Student: The target is small ribosomal subunit protein uS10 from Saccharomyces cerevisiae: SDFQKEKVEEQEQQQQQIIKIRITLTSTKVKQLENVSSNIVKNAEQHNLVKKGPVRLPTKVLKISTRKTPNGEGSKTWETYEMRIHKRYIDLEAPVQIVKRITQITIEPGVDVEVVVASN

The starting nanobody is: EVQLVESGGGVVQPGGSLRLSCAASGFLIILNDMYWYRQAAGIERELIASITSDGTINYVDSVKGRFTISRDNSENTMYLQMNSLRAEDTGLYYCAAPTPSNRGRRDPSAMRYWGQGTLVTVSS

Predicted structure:
């Protein structure tokens, strides 16, 4: 059966609370990663937020070697497949409402965006 | 580190009520879409209720009118009030959340975070 949509109005929390968050961006597509990163920085600057980053984390390289012949017969040869995973983070200090807005507008296909609360 | 912890499951007779809790740490529930799933023995997890970060609530038809999802943003906890329970509601209940990049997705593969589940048994 299908979902039936229902909306509940909630009172919003005080907008004065500043939270520290880390936005982590992960992708195999460097250009899209840079676009999302740039949009986050641009929005943080428009709201005069305290920010650190973007910080580039080491690129993870995944390599898988397979036999070219599925049954192992013939010349024993190997193929190696390589995938590069790029990762960056941006730390922000912002009111909850502003964080919510920034995370709503930074979605792009192929870029994983994770937001966690920093406790430092 | 993000954690979701369910509680409130138990054994109840048909027609009874239970309230499940999903306590979150490492992220804020007000920033995320939040979901309740259930899994009966031998069946895939099924979505039963959701609340988006902006407060939009959805239910599957089988639980609408009987279950109520809510949240307390100050306690960073989501709830599922289950009334008029039936034997077919028996199962392991999970809370889940996607990353912001998967906002709007309702399929289990879009969920980054899962709790360990709380068991609900409805039997006479």
């Amino acid at each position: 059966s299908d979902f039936q949509k229902e909306k509940v109005e909630e009172q919003e929390q005080q907008q004065q609370q500043i939270i520290k968050i880390r936005i982590t961006l992960t992708s195999t597509k460097v250009k899209q990663l840079e676009n999302v990163s740039s949009n986050i920085v641009k929005n943080a600057e428009q709201h005069n937020l305290v920010k650190k980053g973007p910080v580039r984390l080491p690129t993870k390289v995944l390599k898988i070697s397979t036999r070219k012949t599925p049954n192992g017969e013939g010349s024993k040869t190997w193929e190696t497949y390589e995938m590069r995973i790029h990762k960056r983070y941006i730390d922000l200090e912002a009111p909850v409402q502003i964080v919510k807005r920034i995370t709503q507008i930074t979605i792009e296909p192929g870029v994983d965006v994770e937001v966690v609360v920093a406790s430092n | 580190e993000v954690q979701l912890v369910e509680s409130g499951g138990g054994v109840v007779q048909p027609g009874g009520s239970l309230r499940l809790s999903c306590a979150a740490s490492g992220f804020l529930i007000i920033l995320n879409d939040m979901y309740w799933y259930r899994q009966a023995a031998g069946i895939e997890r099924e979505l039963i209720a959701s609340i988006t970060s902006d407060g939009t609530i959805n239910y599957v038809d089988s639980v609408k009118g009987r279950f109520t999802i809510s949240r307390d943003n100050s306690e960073n906890t989501m709830y599922l009030q289950m009334n008029s329970l039936r034997a077919e509601d028996t199962g392991l209940y999970y809370c889940a959340a996607p990353t912001p990049s998967n906002r709007g997705r309702r399929d289990p593969s879009a969920m980054r975070y899962w709790g360990q589940g709380t068991l609900v048994t409805v039997s006479s």

All structures and outcomes here are computed predictions, untested by experiment.

What does the replacement F27I do, numbering each chain sequentially?

Tutor: It is expected to enhance affinity and becomes the baseline. In CDR1, both Phe27 and Ile27 only graze the target's Val115 and Val117, so the contacts don't explain the gain.

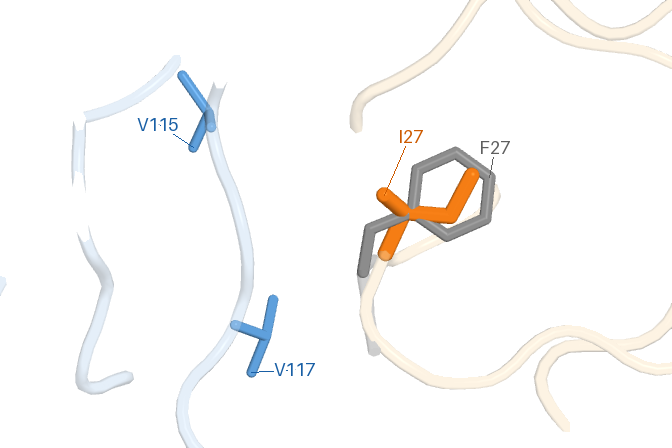
F27I beside target Val115 and Val117, with the old side chain gray, the new one orange and target residues blue. Dashes in these pictures mark polar contacts in a single prediction; a bond that most other predictions lack is treated as absent in the text.

Student: What about Y113H in CDR3?

Tutor: It is a far poorer predicted binder, so Tyr113 stays. The tyrosine lies against the target's Glu114 and hydrogen-bonds to it. The shorter histidine may be unable to do both, but this variant cannot be placed reliably, so its contacts are unknown.

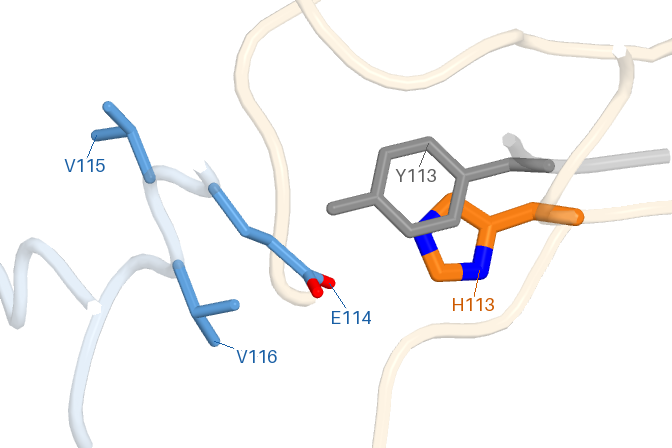
Y113H with target Glu114, Val115 and Val116.

Student: How does I57T in CDR2 fare?

Tutor: It ranks about level and is not kept. Ile57 only brushes the target's Gln4, Lys5, Glu6 and Val8. Thr57 pairs backbones with Glu6, hydrogen-bonds to that backbone through its hydroxyl and rests on Val8, yet these contacts bring no clear benefit.

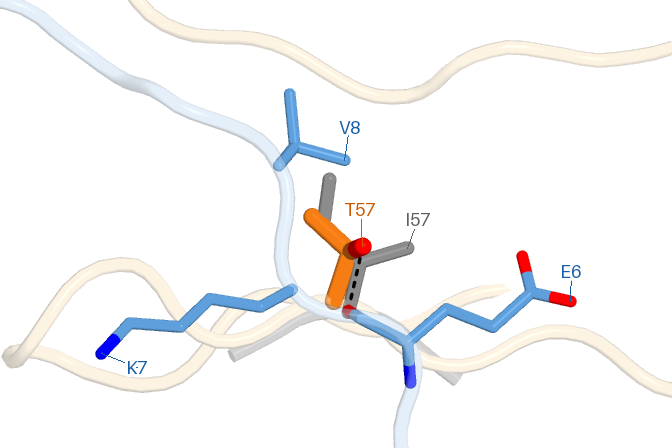
I57T with target Glu6, Lys7 and Val8.

Student: And a round with L28Y+S53Q?

Tutor: Predicted affinity is essentially unchanged, so the baseline stands. In CDR1, Leu28 sits against the target's Ile19 and Val117, and tyrosine also reaches Ile21. In CDR2, Ser53 hardly meets target Lys100, whereas Gln53 leans on it and accepts a hydrogen bond through its backbone. Elsewhere, the binder's Ser101 loses packing with target Asp112 and Val113, which may offset these additions.

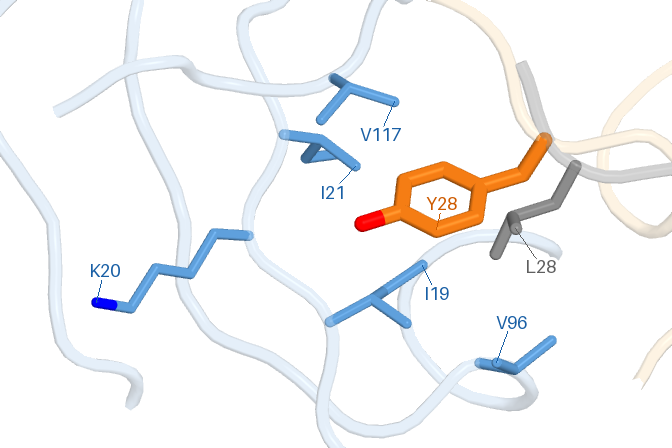
L28Y with target Ile19, Ile21, Val96 and Val117.

Student: What happens with G55R in CDR2?

Tutor: It ranks about the same, and Gly55 stays. Glycine skims the target's Val8, while arginine finds no lasting partner for its charge. The binder also shifts, and its Leu28 comes away from target Ile19.

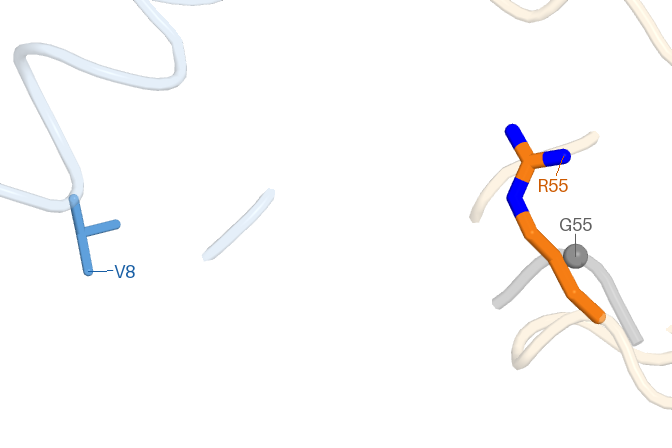
G55R with target Val8.

Student: What does S53Q+P100V give?

Tutor: The pair is predicted to bind more tightly, and both replacements join the baseline. Gln53, like the serine, has only glancing contact here. In CDR3, Pro100 rests on the target's Thr103 and Val115. Val100 keeps the Val115 contact and forms a backbone hydrogen bond with target Val113, as its neighbor Ser101 now does too. The binder's Thr99 and Arg103 gain hydrogen bonds to target Asp112 and Thr103, respectively.

Proline lacks a backbone NH, so valine plausibly helps the loop pair with this target strand, though this round alone cannot divide the credit.

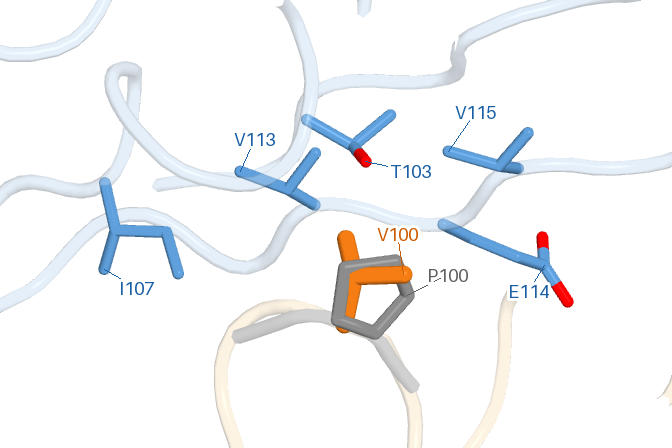
P100V with target Thr103, Ile107, Val113 and Val115.

Student: How about Q53N+T99W?

Tutor: That is expected to be a weaker binder, and neither is kept. Asn53 gains a backbone hydrogen bond to target Lys100. In CDR3, Trp99 lies against the target's Asp112 and Glu114 but lacks the hydrogen bond Thr99 makes to Asp112. That aspartate also loses its hydrogen bond from the binder's Ser101 and its salt bridge with Arg112. The bulky ring may disrupt this polar cluster, although Asn53 could share the blame.

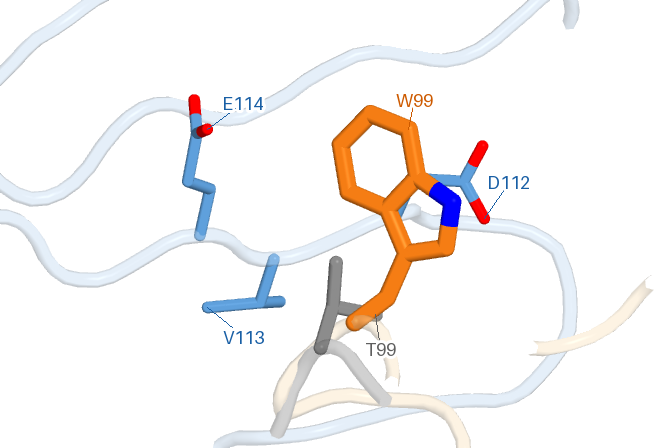
T99W with target Asp112, Val113 and Glu114.

Student: What does L28Y do by itself on this baseline?

Tutor: It gives a better predicted binder and is carried forward. Here Leu28 engages only the target's Val117, while Tyr28 spans Ile19, Ile21 and Val117. The binder's Ile27 and Leu31 also settle against target Val116 and Ile19, respectively. The broad ring probably covers these hydrophobic strand residues better. It touches the same ones without a gain in L28Y+S53Q, however, so the benefit may depend on having Val100.

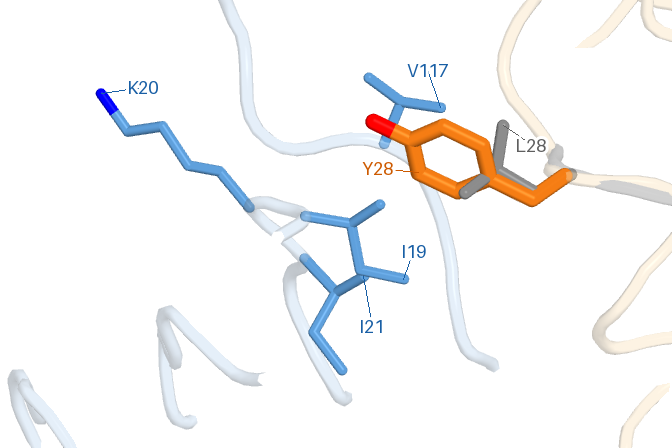
L28Y with target Ile19, Ile21 and Val117, the old binder overlaid on the new pose.

Student: And Y28M?

Tutor: It is expected to reduce affinity, so Tyr28 remains. Methionine keeps the target's Ile19 and Val117 but trades Ile21 for Val96. The binder shifts, losing the packing that Ile27 and Leu31 gain alongside tyrosine. Being hydrophobic seems insufficient, since neither leucine nor methionine reaches Ile21 as the ring does.

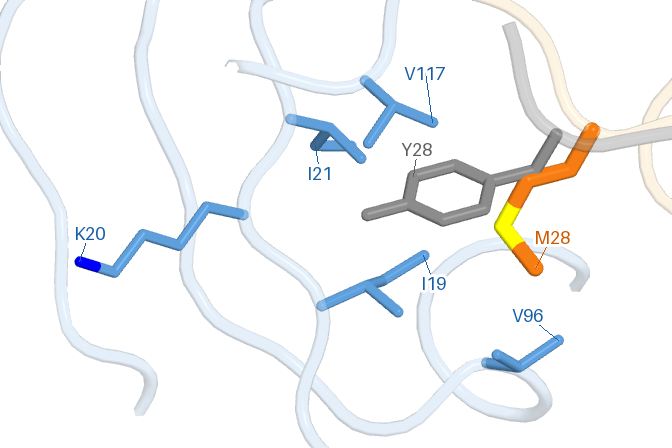
Y28M with target Ile19, Ile21, Val96 and Val117.

Student: What comes of R103H in CDR3?

Tutor: The ranking hardly moves, and Arg103 stays. Arginine hydrogen-bonds to the target's Thr103, while histidine has no consistent contact. That bond may be dispensable, or a new one from the binder's Gln53 to target Gln104 may compensate.

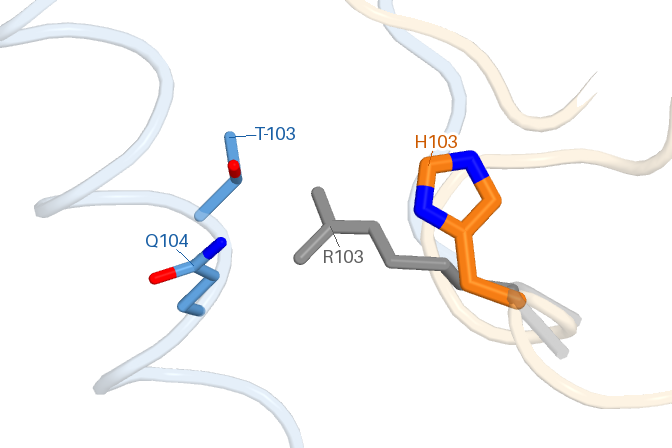
R103H with target Thr103 and Gln104.

Student: What about I30Q in CDR1?

Tutor: Expected affinity is similar, so the baseline holds. Ile30 touches the target's Glu10 and Val96, and its backbone hydrogen-bonds to Lys100. Gln30 lacks that bond but lies against Val96 and Lys100, suggesting that this site tolerates a polar side chain.

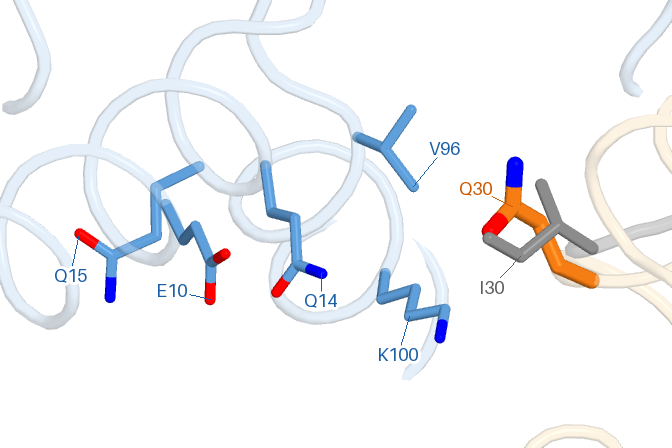
I30Q with target Glu10, Val96 and Lys100.

Student: And Q53S, back to the starting residue?

Tutor: It is a comparable predicted binder, and Gln53 is retained. Serine gives up packing against target Lys100 but keeps the backbone hydrogen bond to it. The glutamine side chain therefore seems to add little, pointing to P100V as the likely source of their joint gain.

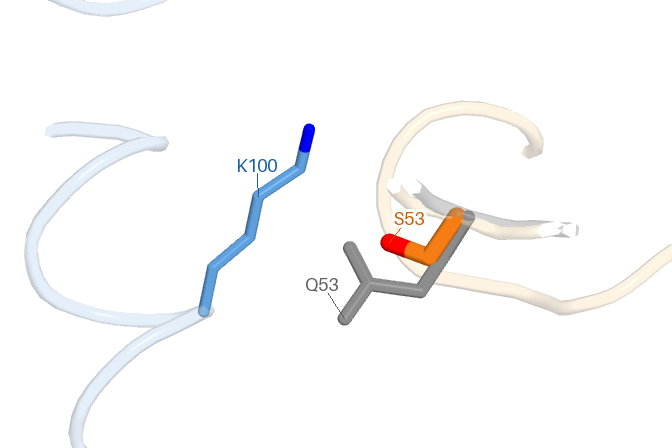
Q53S with target Lys100.

Student: How does I57T do on the present baseline?

Tutor: Again it ranks about level and is left out. Ile57 now pairs backbones with the target's Glu6 and rests on Glu6 and Val8, while Thr57 holds no stable contact. This roughly reverses the earlier picture with the same outcome, so contacts with this stretch probably matter little.

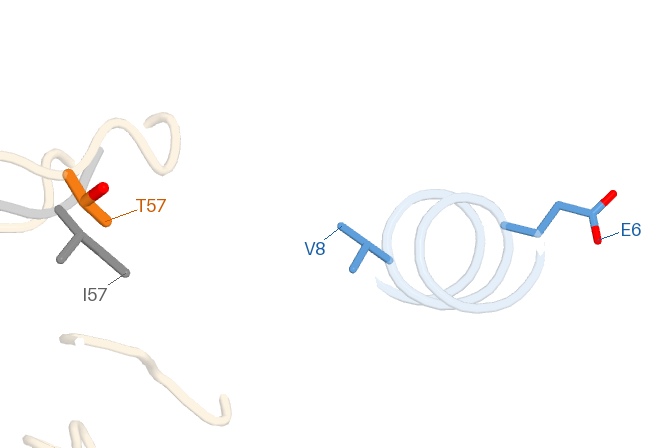
I57T with target Glu6 and Val8.

Student: What does V100L do?

Tutor: It is predicted to bind about as tightly, so Val100 stays. Leucine preserves the backbone bond with target Val113 and the packing against Thr103, Val113 and Val115, and also reaches Ile107. The extra reach brings no clear gain, consistent with backbone pairing mattering more than size.

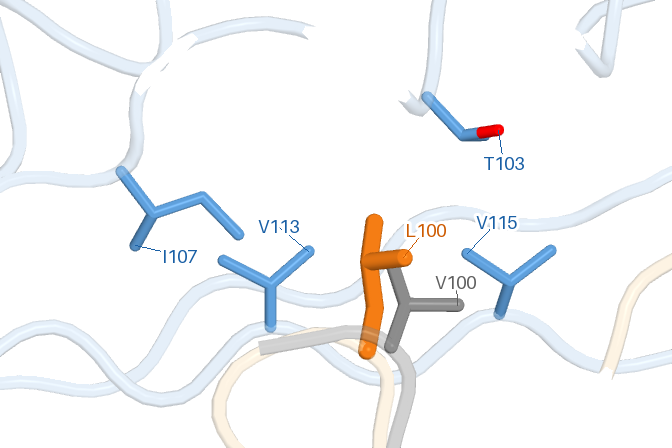
V100L with target Thr103, Ile107, Val113 and Val115.

Student: Which design is best overall?

Tutor: The one carrying F27I+L28Y+S53Q+P100V. It ranks far higher than the start, and its interface is modelled with moderate confidence. Its sequence is: EVQLVESGGGVVQPGGSLRLSCAASGIYIILNDMYWYRQAAGIERELIASITQDGTINYVDSVKGRFTISRDNSENTMYLQMNSLRAEDTGLYYCAAPTVSNRGRRDPSAMRYWGQGTLVTVSS

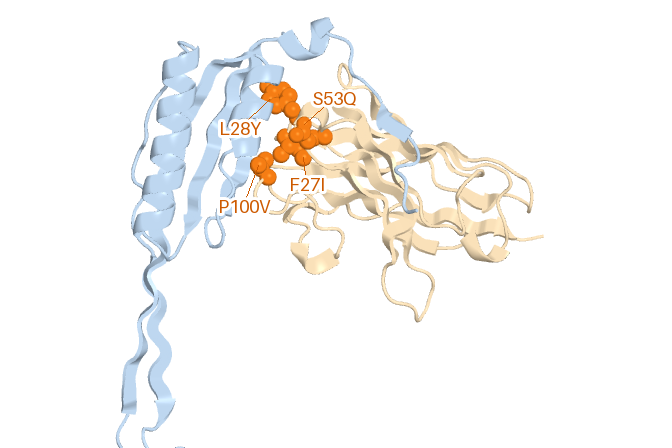
The whole final complex, with the target pale blue, the binder pale orange and side chains that differ from the start as orange spheres.

Student: What does this target want from a binder?

Tutor: The predictions favor CDR1 and CDR3 working along the target's strands. In CDR1, they prefer isoleucine to phenylalanine at 27 and, with Val100 present, a tyrosine ring at 28 covering target Ile19, Ile21 and Val117. In CDR3, they favor valine or leucine at 100, with a backbone free to pair with target Val113. They also favor keeping the binder's small polar Thr99 and Ser101, positive Arg112 and aromatic Tyr113 around the target's acidic Asp112 and Glu114.

They argue against histidine at binder position 113 most strongly, then methionine at 28 and, less certainly, proline at 100 or tryptophan at 99. The single replacements tried at 30, 53, 55, 57 and 103 make little predicted difference.